Nanobody variants against a bacterial GIY-YIG domain-containing protein

The site on this bacterial GIY-YIG domain-containing protein poses a problem of mixed chemistry. Along a helix and the loop that follows it, a hydrophobic methionine lies among polar side chains and positively charged arginines. A binder has to make nonpolar contact while compensating nearby polar groups for the water it displaces.

Target sequence: MGFTYVYVLVSGRDGKFYVGQTNDLRRRLRQHQSGMNRSTAGRLPVMLVFYEAYLSKGDALRRERYFKTTKGKVTLRAMLADYLKSGTVRN

Starting nanobody (VHH) sequence: QLQLVESGGGLVQAGGSMRLSCAASRNIRDLTTGWHRQAPGKQRELVAKIDGGVLFYADSVKGRFTISRDNTKNTVYLQMNSLKVEDTAVYYCAALNEKTEDFYWGQGTQVTVSS

A model of the two together, with the target as the first chain:
Amino acid sequence: MGFTYVYVLVSGRDGKFYVGQTNDLRRRLRQHQSGMNRSTAGRLPVMLVFYEAYLSKGDALRRERYFKTTKGKVTLRAMLADYLKSGTVRN
Amino acid sequence: QLQLVESGGGLVQAGGSMRLSCAASRNIRDLTTGWHRQAPGKQRELVAKIDGGVLFYADSVKGRFTISRDNTKNTVYLQMNSLKVEDTAVYYCAALNEKTEDFYWGQGTQVTVSS
């Protein structure tokens, strides 16, 4: 039994979020950074800024759907407020 | 499962040409396929890819390298012309299924460019 991760990337190109889910977070991040994924290739570089882990895949998928909504993204900006403020000072 | 097997690497003099091949164990028509390379002491980098018929090349290889694919043979090629010592690296074939997010690497093939 393993975790399902809901993860959030920030694009250094456009400053916006990408939300996904995976059972292998390190492998999925390397895939995005490889330039092979159509969804993120035009938005590189991308950085992992947040993730949650769930034992139930259904809980993870519900959370992923929420973070993909406008309200979910407003919530993410509030959750990551300190990071987002300091991003212009650091890479 | 998808298996990728590279071939065609070896030693070549600067200014020379070499063609790499990547044989896939299954149909690759709907996959993003490409080549990466890793030079000693450096990170693996994308060299070229085919994504839905669209070709991408790293700036360092534009005009010198050509990626192509033969779907009837399930094979991806990298034609490398005007080779430079800086092109020396292990070259890896890669494939991505965008729908399932399955990602596959080959074992790599060494390309060595001597002056």

Residues are numbered sequentially along each chain, not by an antibody scheme. All structures here, like all gains, losses and ties, are computed estimates rather than measurements. Each variant adds one binder mutation to the current lead, the best design so far, and is compared with it.

F103M changes a CDR3 phenylalanine that rests against target Q31 and M36. With it on the binder, predicted binding goes up, and the variant becomes the current lead. M103 touches the same residues, so the contacts alone do not explain the gain, though a flexible side chain may fit them better than a rigid ring.

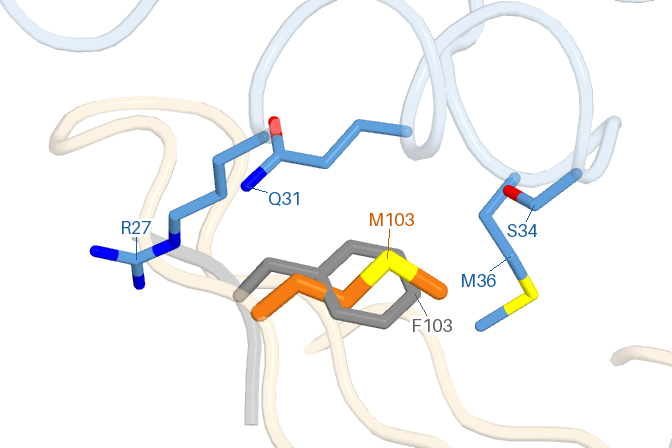
F103M beside target R27, Q31, S34 and M36, with the old side chain in gray, the new one in orange and target residues in blue. Each close-up shows one of several predicted models, with close polar atoms joined by dashes; the description keeps to bonds found in a majority of the models.

M103Q puts an amide in place of that methionine and its contacts with target Q31 and M36. The result is predicted to be a far looser binder than the current lead. No reliable binding pose emerges. Glutamine is close to methionine in size, so polarity is the likely problem.

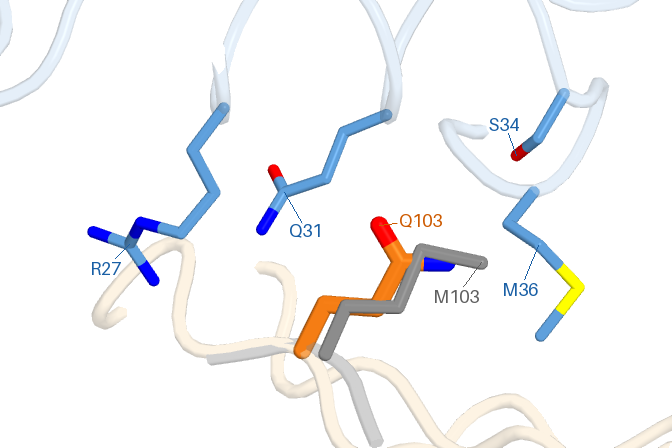
M103Q with target R27, Q31, S34 and M36.

G34Y adds a ring at a CDR1 glycine that only grazes target M36. It is likely to be highly detrimental to binding. The nanobody cannot be placed on the target with confidence, perhaps because tyrosine fills room that the target methionine needs.

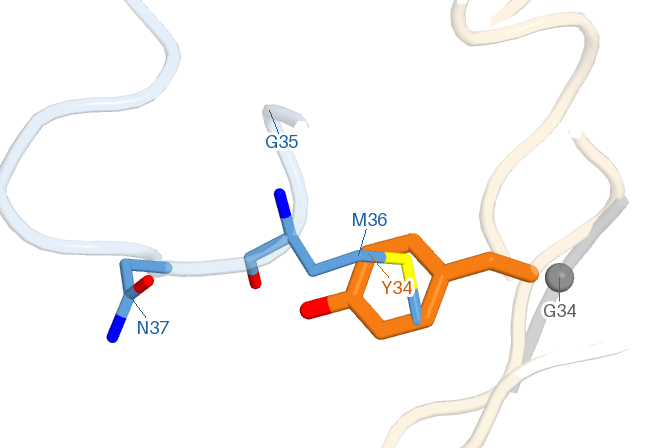
G34Y laid onto the earlier design's pose, with target G35, M36 and N37.

A94F enlarges a CDR3 alanine that also lies at the edge of contact with target M36. The probable effect on binding is a severe impairment. The modelled complex is too uncertain to give contacts, but crowding around the target methionine is again plausible.

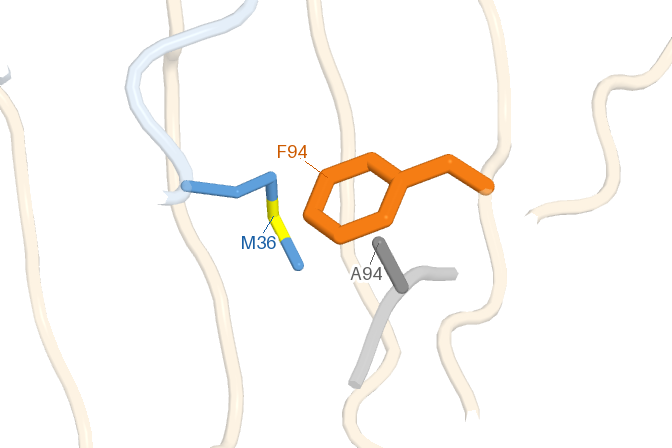
A94F next to target M36.

M103Y tries a phenol where the binder's methionine meets target Q31 and M36. Given this mutation, the variant is expected to fall short of the current lead. Y103 keeps both partners, reaches target R28 and N37, and hydrogen-bonds to the latter. Binder L46 gains contact with target S34 and M36, and binder K49 bonds to the target M36 backbone. However, hydrogen bonds are lost between binder H36 and the target S34 backbone, and between the binder E101 backbone and target Q31. The ring seems to shift the interface at a cost that the added contacts do not repay.

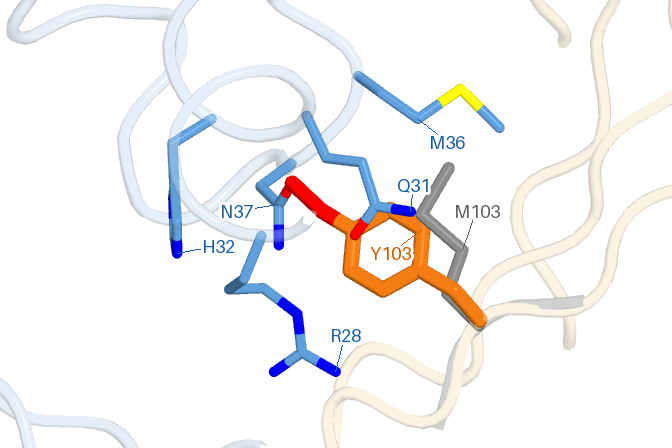
M103Y, with the old binder laid onto the new pose, among target R28, Q31, H32, M36 and N37.

D51K reverses the charge of a CDR2 aspartate that forms a salt bridge with target R38. Should the binder carry it, its computed affinity falls steeply. No dependable pose is found. Lysine presumably turns an attraction to the arginine into a repulsion.

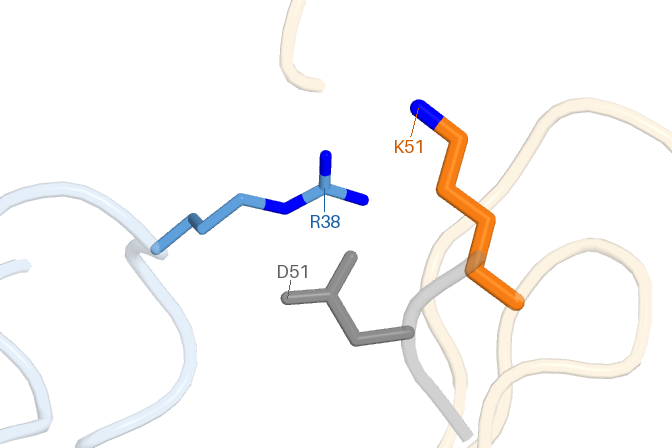
D51K next to target R38.

M103N sets a short amide where the CDR3 methionine lies against target Q31 and M36. With this on the binder, predicted binding goes sharply down. As with glutamine, the docking is uncertain, which supports a need for nonpolar surface here.

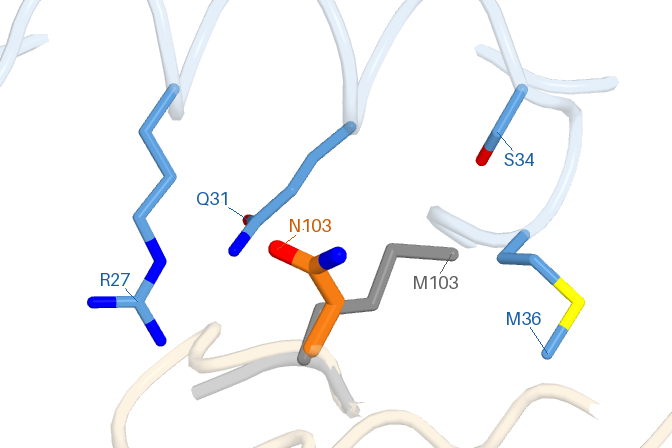
M103N laid onto the earlier design's pose, with target R27, Q31, S34 and M36.

E98I replaces a CDR3 glutamate that bonds to the target R38 backbone in the starting design but only brushes target M36, N37, R38 and S39 in the current lead. The resulting nanobody is modelled as a looser binder. I98 makes no consistent contact with the target. A branched hydrocarbon, unable to hydrogen-bond, probably has little to offer this polar stretch of loop.

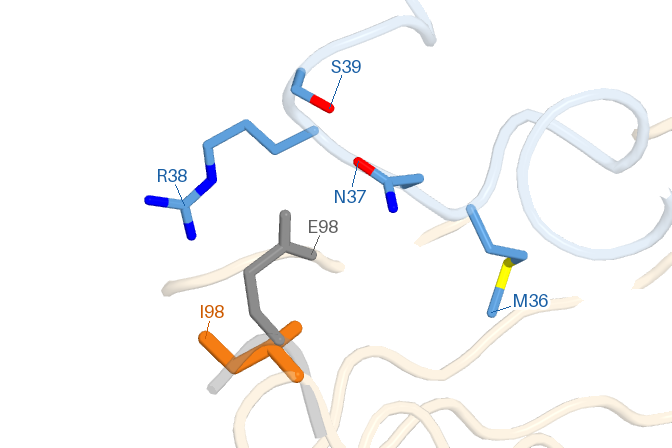
E98I with target M36, N37, R38 and S39.

D102Y alters a CDR3 aspartate in marginal contact with target Q31. Relative to the current lead, it is likely detrimental to binding. Y102 touches the same residue just as lightly, so the contacts leave the loss unexplained.

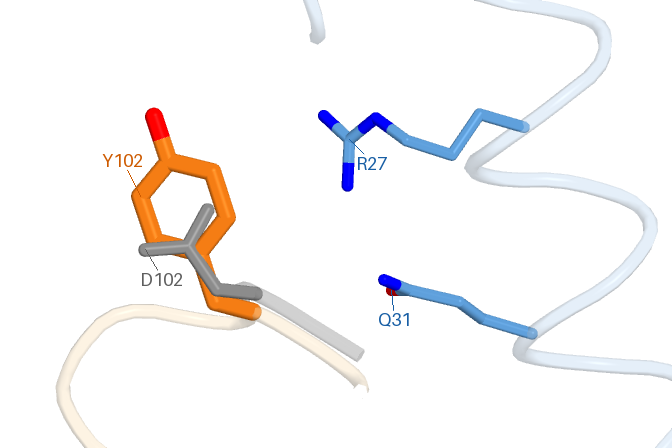
D102Y near target R27 and Q31.

E98Q removes the charge, but keeps the shape, of the glutamate that skims target M36 through S39. This is a probable improvement in binding, and it joins F103M in the current lead. Q98 lies against target N37 and R38 and hydrogen-bonds to the backbone of target M36 and R38. An amide can donate hydrogen bonds as well as accept them, which may suit a run of backbone better than a carboxylate that only accepts.

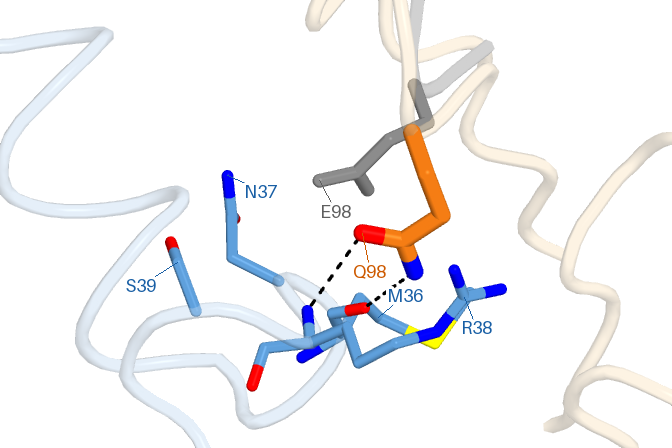
E98Q with target M36, N37, R38 and S39.

K49F swaps out a CDR2 lysine that hydrogen-bonds to the target G35 backbone and leans on target M36. Given the swap, the variant is expected to fall far short of the current lead. Its position on the target is unresolved. Phenylalanine cannot supply that hydrogen bond, and its ring may also fit poorly.

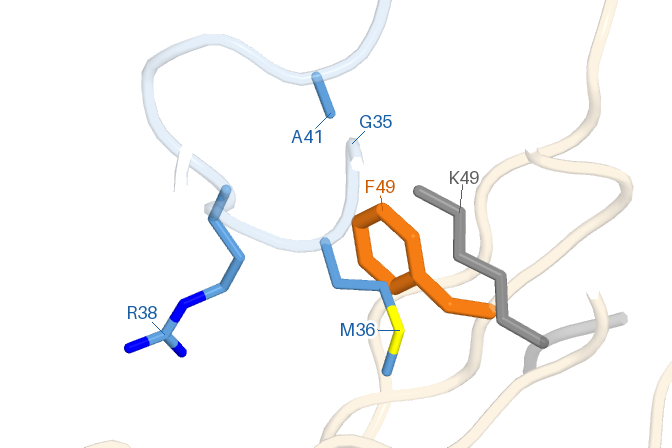
K49F among target G35, M36, R38 and A41.

L96Y introduces an aromatic ring at a CDR3 leucine that touches target M36 and N37. If the binder carries it, predicted affinity rises, and the mutation is kept alongside F103M and E98Q. Y96 retains both contacts, extends to target Q31 and hydrogen-bonds to target N37, while binder M103 now reaches target S34. The broader surface, the hydrogen bond or both could account for the gain.

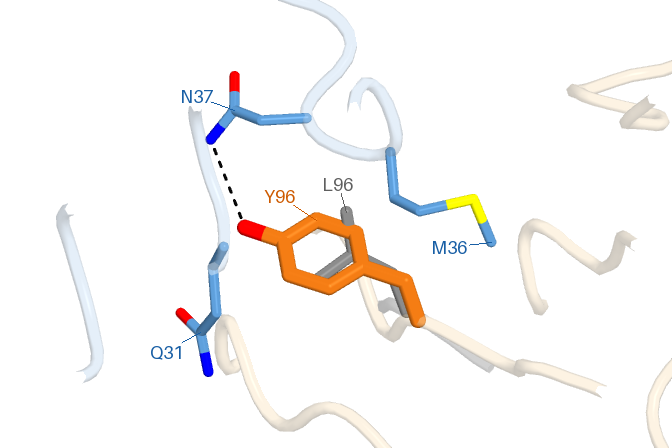
L96Y with target Q31, M36 and N37.

Y96N shrinks the tyrosine that spans target Q31, M36 and N37 and bonds to the last of these. On the binder, it brings predicted binding down. N96 touches target M36 and hydrogen-bonds to its backbone, but loses the other partners. A new hydrogen bond apparently cannot make up for the missing ring.

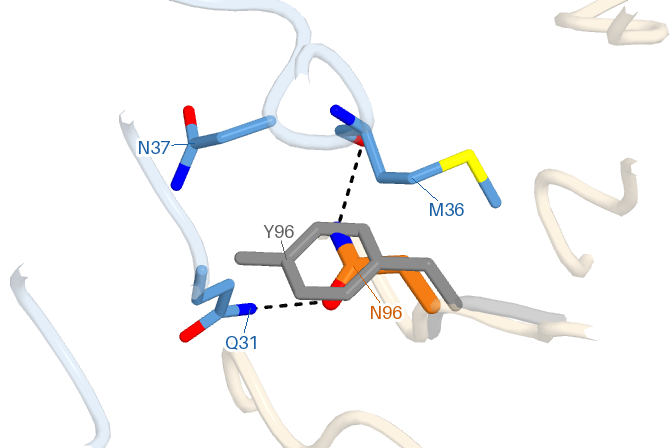
Y96N with target Q31, M36 and N37.

K49L substitutes an aliphatic side chain for the lysine that bonds to the target G35 backbone and contacts target M36. The outcome is predicted to be a much looser binder than the current lead. No trustworthy pose results. Since leucine and phenylalanine both fare badly, the lysine's amino group probably supplies something that hydrophobic contact cannot.

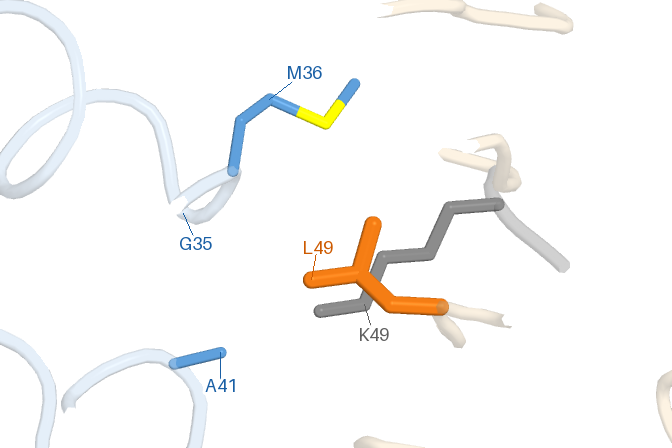
K49L near target G35, M36 and A41.

Y96F takes the hydroxyl off the tyrosine that covers target Q31, M36 and N37 and hydrogen-bonds to that asparagine. It is likely neutral for binding, and the current lead keeps its tyrosine. F96 covers the same residues without the hydrogen bond, and binder M103 loses touch with target S34. This suggests that the ring provides most of the benefit at this position.

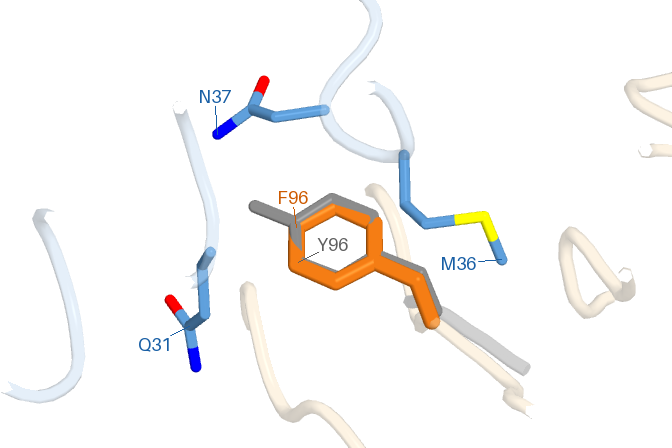
Y96F with target Q31, M36 and N37.

Y96E places a carboxylate where the same tyrosine meets target Q31, M36 and N37. For binding, this is probably a large impairment. The complex cannot be modelled with confidence. The likely costs are the lost ring and a charge drawn out of water beside the target methionine.

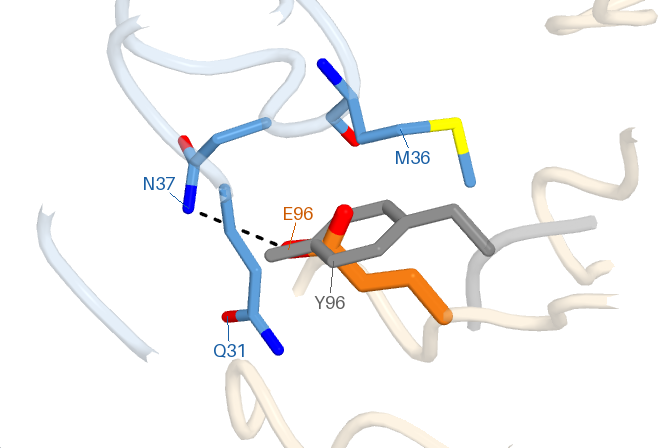
Y96E with target Q31, M36 and N37.

The best design overall carries L96Y, E98Q and F103M. It is predicted to bind far better than the starting nanobody, with moderate confidence in the modelled interface.

Final sequence: QLQLVESGGGLVQAGGSMRLSCAASRNIRDLTTGWHRQAPGKQRELVAKIDGGVLFYADSVKGRFTISRDNTKNTVYLQMNSLKVEDTAVYYCAAYNQKTEDMYWGQGTQVTVSS

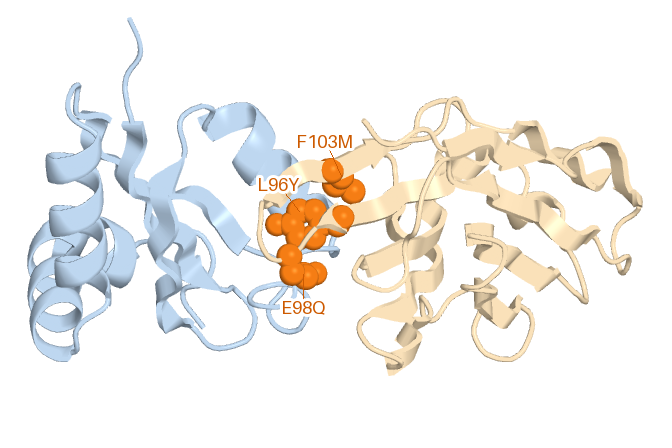
The whole final complex, with the target in pale blue, the binder in pale orange and the side chains that differ from the start as orange spheres.

The predictions favor a binder that surrounds target M36 with nonpolar surface while hydrogen-bonding to the backbone around it. In CDR3, that means an aromatic ring at 96, with or without a hydroxyl, a neutral amide at 98 and a flexible hydrophobic side chain at 103. In CDR2, they favor keeping K49 for the target G35 backbone and the acidic D51 for target R38. Binder T32, H36 and L46 also line the modelled interface, and binder E101 forms a salt bridge with target R28, but no variant tests these positions.

On the binder, the predictions argue against large rings at G34 and A94, amides at 103, asparagine or glutamate at 96, hydrophobic replacements for K49 and a positive charge at 51. Isoleucine at 98 and tyrosine at 102 or 103 are also disfavored. Added contacts or hydrogen bonds do not by themselves mean better predicted binding, so each should be weighed against what the rest of the interface gives up.